Interface edits in a minibinder against an interleukin-1 receptor type 2-like protein

The target was interleukin-1 receptor type 2-like isoform X2 from Pelobates, possibly a single domain of it.

Target sequence: MPFISRAPAQPALNKLPAILKPENCTIFTKEGGNFTINCTAESTWRDFNLVYWLANNNFIENEFPDGRVSEGPEKINQTQNVYTVQKSLIFSPTKQEDFNTNFTCVIQDPAGVDVKHIILKKEPAAAKV

Starting binder sequence: MKKKKKEFLKKLMKKLLRKLFKALKKVKNKQARRILKRIIKKFEKVMNDEESDFSIEELEAIVIFLMEQLEDFIQ

All structures and binding effects described here were predicted by computation, and none was measured in a laboratory.

Carrying E57S and Q69E, the binder of the first trial formed a weaker predicted interaction than the starting design, which remained the incumbent. Both positions lay in the third helix, where binder Q69 had rested against target L50 and binder E57 had made no lasting contact. The variant could not be placed reliably on the target, and the effects of the two edits could not be separated.

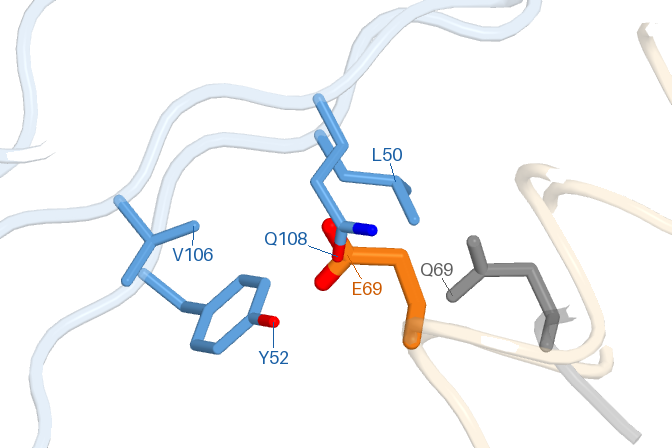
Q69E laid onto the earlier pose near target L50, Y52 and Q108, with the old side chain gray, the new one orange and target residues blue. The close-ups each come from a single predicted structure, whose polar contacts are dashed; some don't hold up in repeat predictions, and the text doesn't count them.

Relative to the incumbent, Q31K with I64N made a poorer predicted binder. Binder Q31, in the second helix, had hydrogen-bonded to target E71 and the backbone of target W53 and I60, while binder I64, in the third, had no steady partner. No dependable pose emerged, leaving it unclear whether the loss came from disturbing those bonds, from asparagine's low helix propensity, or from something else.

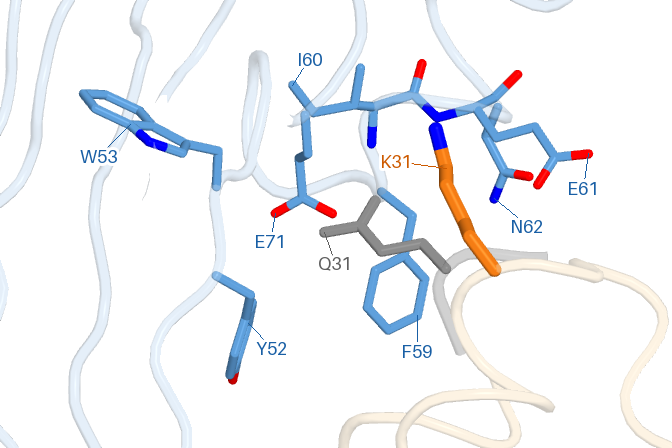
Q31K laid onto the earlier pose, among target W53, F59, I60, E61 and E71.

With N29I and K30T introduced where a loop entered the second helix, predicted affinity held roughly steady, and the incumbent stayed. Binder I29 still lay against target F59 but lacked the asparagine's hydrogen bond to target N62. Binder T30 only grazed target E61, which the lysine had contacted and bonded through its backbone. These polar contacts therefore appeared dispensable.

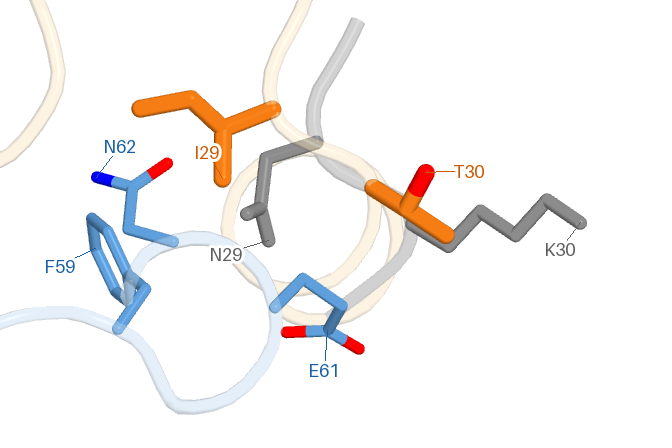
N29I and K30T beside target F59, E61 and N62.

When I39F and D72Q were made together, affinity was predicted to increase greatly, and the variant became the incumbent. In the second helix, binder I39 had touched target L50, whereas the larger phenylalanine also reached target F48. In the third, binder Q72 hydrogen-bonded to target Y52, where the aspartate had found no steady partner. The pose shifted, bringing binder L66 onto target F48, while binder Q31 lost its bonds to the backbone of target W53 and I60 and binder I35 left target Y52. Fuller hydrophobic packing and the new hydrogen bond may both have contributed.

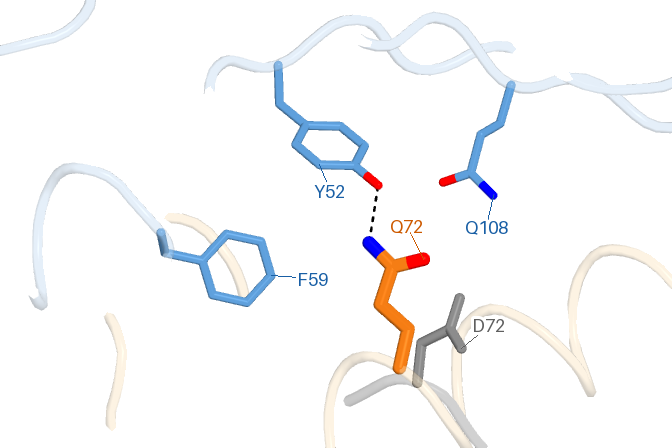
D72Q with target Y52, F59 and Q108.

As for Q69E alone, the binder ended up binding far worse in the prediction, and the edit was dropped. Binder Q69 had only brushed target L50 and Q108, yet the glutamate variant had no reliable pose. A likely reason was the cost of withdrawing a negative charge from water beside a hydrophobic surface, which would also fit the first trial.

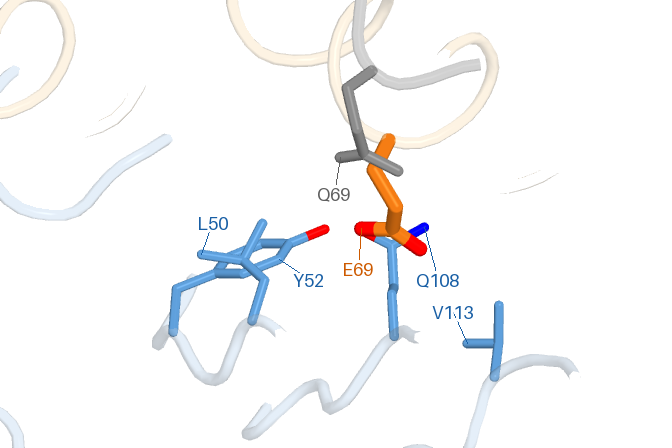
Q69E laid onto the earlier pose, near target L50, Y52, Q108 and V113.

E57D, set against the incumbent, was about equivalent in predicted binding and was not retained. Binder E57 had skimmed target L13, and the shorter aspartate kept the charge but made no steady contact. That marginal touch seemed to be worth little.

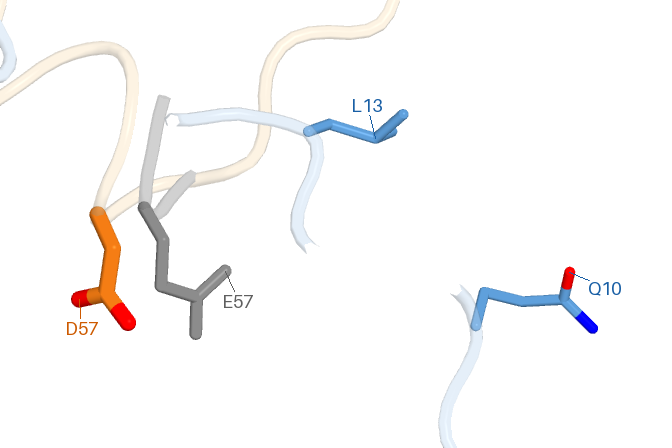
E57D near target Q10 and L13.

Carrying I62A, the binder formed a far weaker modelled interaction than the incumbent, which was kept. From the third helix, binder I62 had nestled against target W45 and F48. The variant could not be positioned with confidence, probably because a methyl group was too small to fill the space against these aromatic rings.

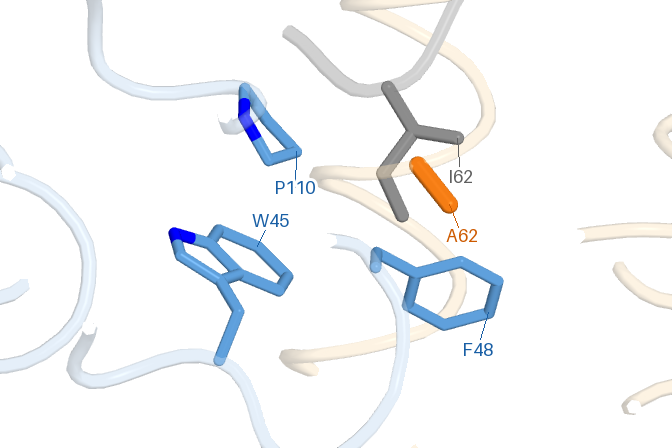
I62A with target W45, F48 and P110.

Relative to the incumbent, I35E with F54L made a much poorer predicted binder, and both edits were discarded. Binder I35, in the second helix, had covered target L50, and binder F54, in a loop, had leaned on target W45. No trustworthy pose remained. Either a carboxylate facing leucine or the loss of an aromatic partner for tryptophan could have been responsible.

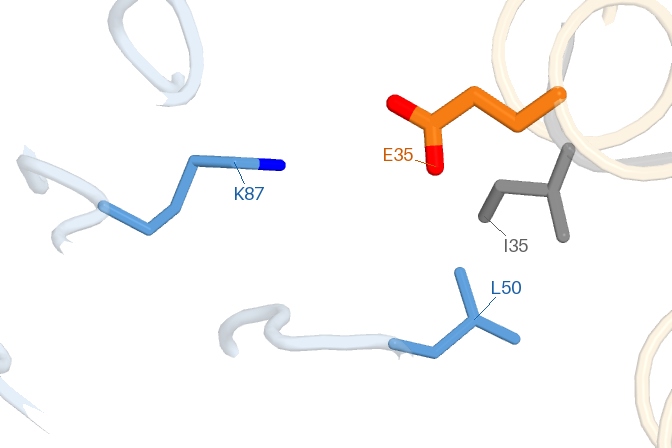
I35E near target L50 and K87.

With S55N and A61K introduced, computed affinity fell sharply, and the incumbent stood. Binder S55, in a loop, had no persistent contact, whereas binder A61, in the third helix, had sat against target L13. A long, charged lysine may have crowded a site suited to alanine, but without a reliable pose or a separate test the loop edit could not be excluded.

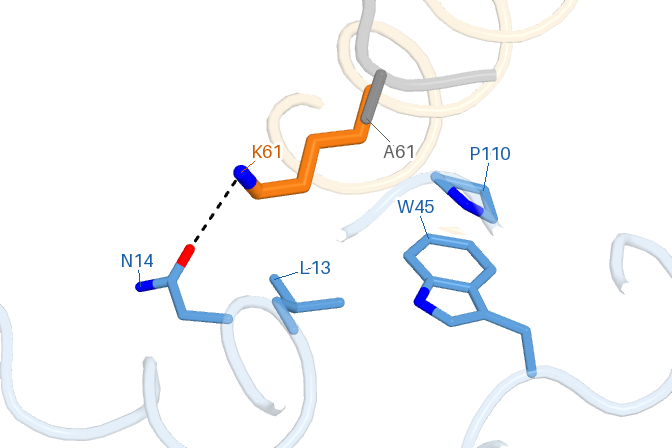
A61K among target L13, N14, W45 and P110.

In the case of R38M, affinity was expected to decrease steeply, and the edit was set aside. Binder R38, in the second helix, had formed a salt bridge with target E74 and a hydrogen bond to the backbone of target N49. Methionine offered neither a positive charge nor a side-chain hydrogen-bond donor, which plausibly explained why no convincing pose was found.

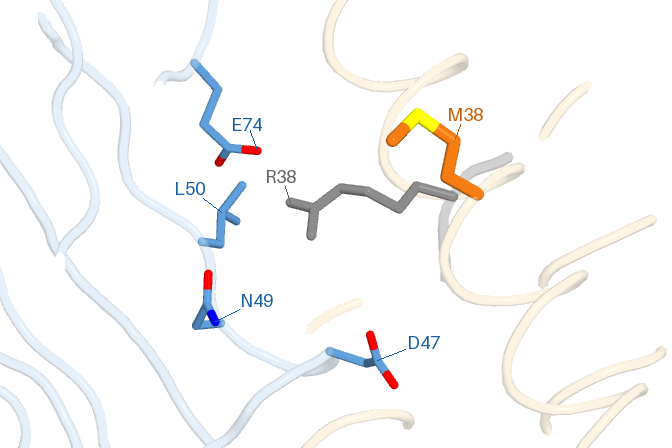
R38M laid onto the earlier pose, beside target D47, N49, L50 and E74.

As for R38K with D53E, the binder was predicted to bind about as well as before, so the incumbent was unchanged. Binder K38 preserved both the bridge to target E74 and the bond to the backbone of target N49, while binder loop position 53 had no steady contact with either acid. Taken with the methionine result, this suggested that the site needed a positively charged donor, and that either basic residue would serve.

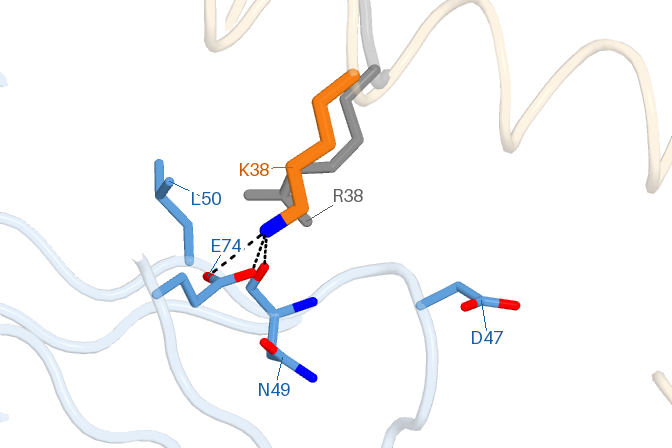
R38K beside target D47, N49, L50 and E74.

A32I, compared with the incumbent, gave stronger predicted binding and was carried forward. In the incumbent, binder A32 of the second helix had made no stable contact. Isoleucine reached the ring of target F59, and neighbouring binder Q31 gained packing against target E71. The larger aliphatic side chain probably helped by burying hydrophobic surface that alanine had left exposed.

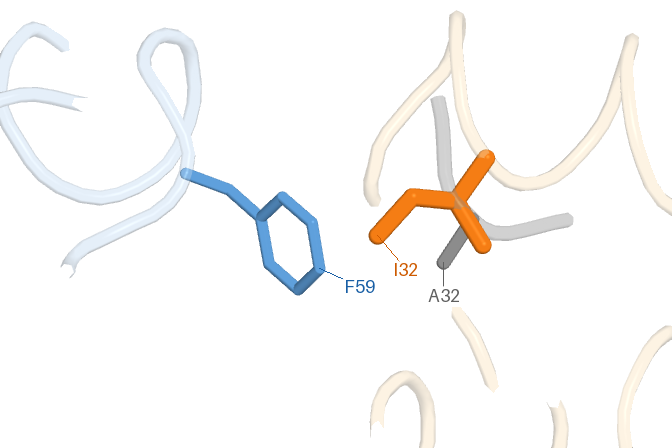
A32I with target F59.

Carrying F39T, the binder formed a weaker predicted interaction than the new incumbent, and phenylalanine was kept. Binder F39 had lain against target F48, whereas the small, polar threonine merely grazed target L50. Binder L66 also left target F48, and binder N29 left target E61. Binder Q31 recovered its bonds to the backbone of target W53 and I60, but these apparently could not compensate for the lost packing.

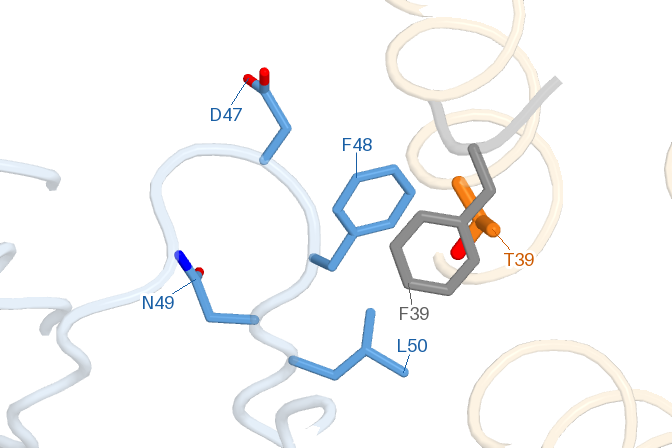
F39T with target D47, F48, N49 and L50.

Relative to the incumbent, Q31Y with F73Y made a far poorer predicted binder, and neither edit was adopted. Binder Q31 had rested on target E71, and binder F73, late in the third helix, on target L50 and F59. The variant lacked a dependable pose. A bulky ring at the first site or a hydroxyl in the nonpolar contact at the second might have caused the loss.

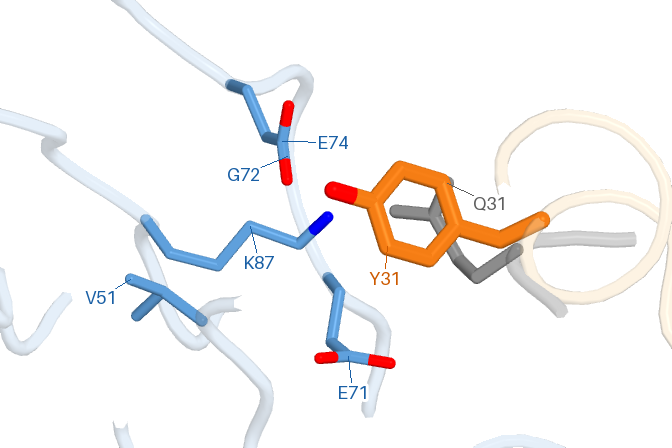
Q31Y laid onto the earlier pose, near target V51, E71, E74 and K87.

With Q31K and Q69L introduced, predicted affinity rose, and the pair entered the incumbent. Where glutamine had simply touched target E71, binder K31 formed a salt bridge with it, lay against target F59 and E61, and bonded to the latter through its backbone, although it also approached the like charge of target K87. Binder R34 gained a bridge to target E61 and binder F73 reached target Y52, while binder N29 and K30 released target E61. Binder L69, like the glutamine before it, only brushed target L50 and Q108. Lysine seemed suited to the acidic patch, but it had accompanied a loss when paired with I64N in the starting design, so any benefit may have depended on context, and the more hydrophobic leucine may also have contributed.

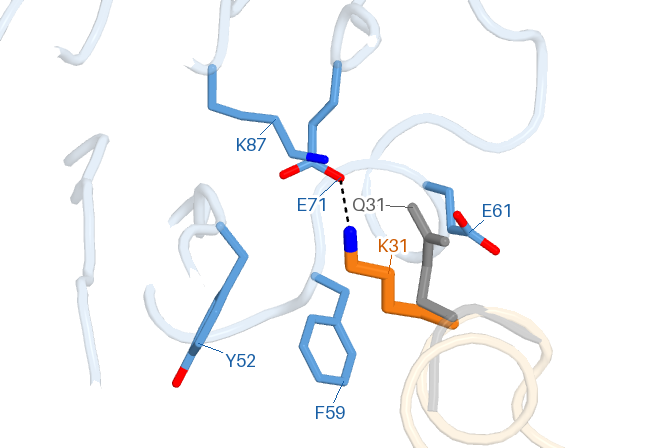
Q31K with the old binder laid onto the new pose, among target F59, E61, E71 and K87.

When I35K and K42R were combined in the second helix, affinity was predicted to decrease, and the incumbent was retained. In a shifted pose, binder K35 gave up the isoleucine's contact with target L50, lying instead against target F59 and bridging to target E61 and E71. Binder K31 lost its hold on these three residues. Binder K42 had lain along target D47 and F48 and bridged to the aspartate, whereas arginine bridged to target E74 and bonded to the backbone of target D47 and N49. The new charge pairs apparently did not repay the contacts they displaced.

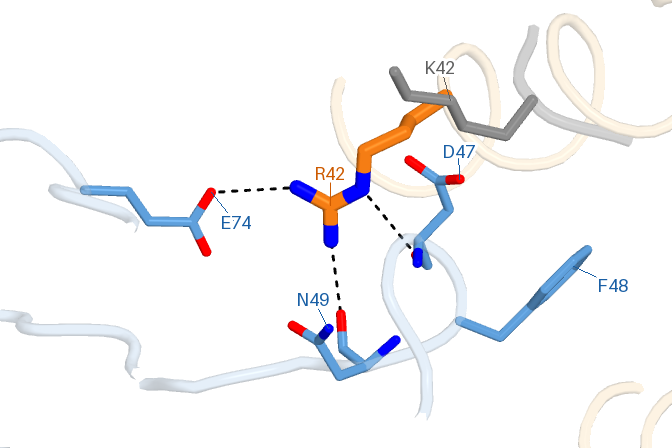
K42R with target D47, F48, N49 and E74.

As for L24I with I62V, the binder ended up with worse predicted binding, and the pair was dropped. Binder position 24, in the first helix, had no steady target contact before or after, and binder V62 still met target W45 and F48. The pose shifted, however: binder K31 left target F59 and traded its backbone bond to target E61 for a salt bridge, while binder N29 moved from target N62 to target F59 and E61. The contacts did not clearly explain the loss, though looser packing by valine or a disturbed binder fold was possible.

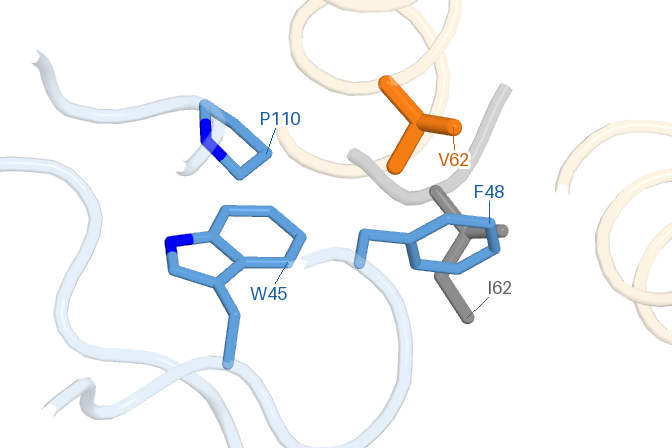
I62V with target W45, F48 and P110.

The best design overall carried Q31K, A32I, I39F, Q69L and D72Q. It was predicted to bind far better than the starting design, with a confidently modelled interface.

Final binder sequence: MKKKKKEFLKKLMKKLLRKLFKALKKVKNKKIRRILKRFIKKFEKVMNDEESDFSIEELEAIVIFLMELLEQFIQ

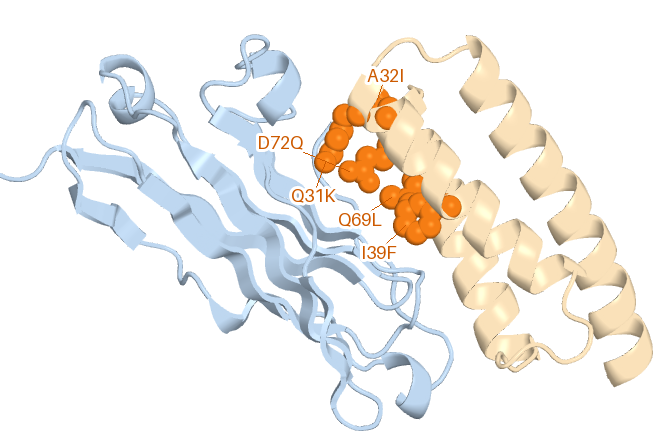
The whole final complex, with the target pale blue, the binder pale orange and side chains that differ from the start as orange spheres.

The predictions favored a binder whose second and third helices covered target W45, F48, L50 and F59 with substantial hydrophobic side chains. On the binder, these included isoleucine at 32, 35 and 62 and phenylalanine at 39, 65 and 73, joined by F54 from the loop, although F65 was never varied. Around this surface they favored positive charges facing the target's acids: arginine or lysine at binder 38 for target E74, and, in the final pose, binder K31, R34 and K42 for target E71, E61 and D47 respectively. Binder Q72 supplied a neutral amide that bonded to target Y52 and Q108.

The predictions disfavored shrinking binder 39 or 62, removing the charged donor at 38, and placing a negative charge at 69, where glutamine and leucine were both accommodated. With less certainty, because the edits came in pairs, they also argued against either charge at binder 35, lysine at 61, leucine at 54 and tyrosine at 31 or 73. Salt bridges appeared most useful where they bordered the hydrophobic contacts and left them intact.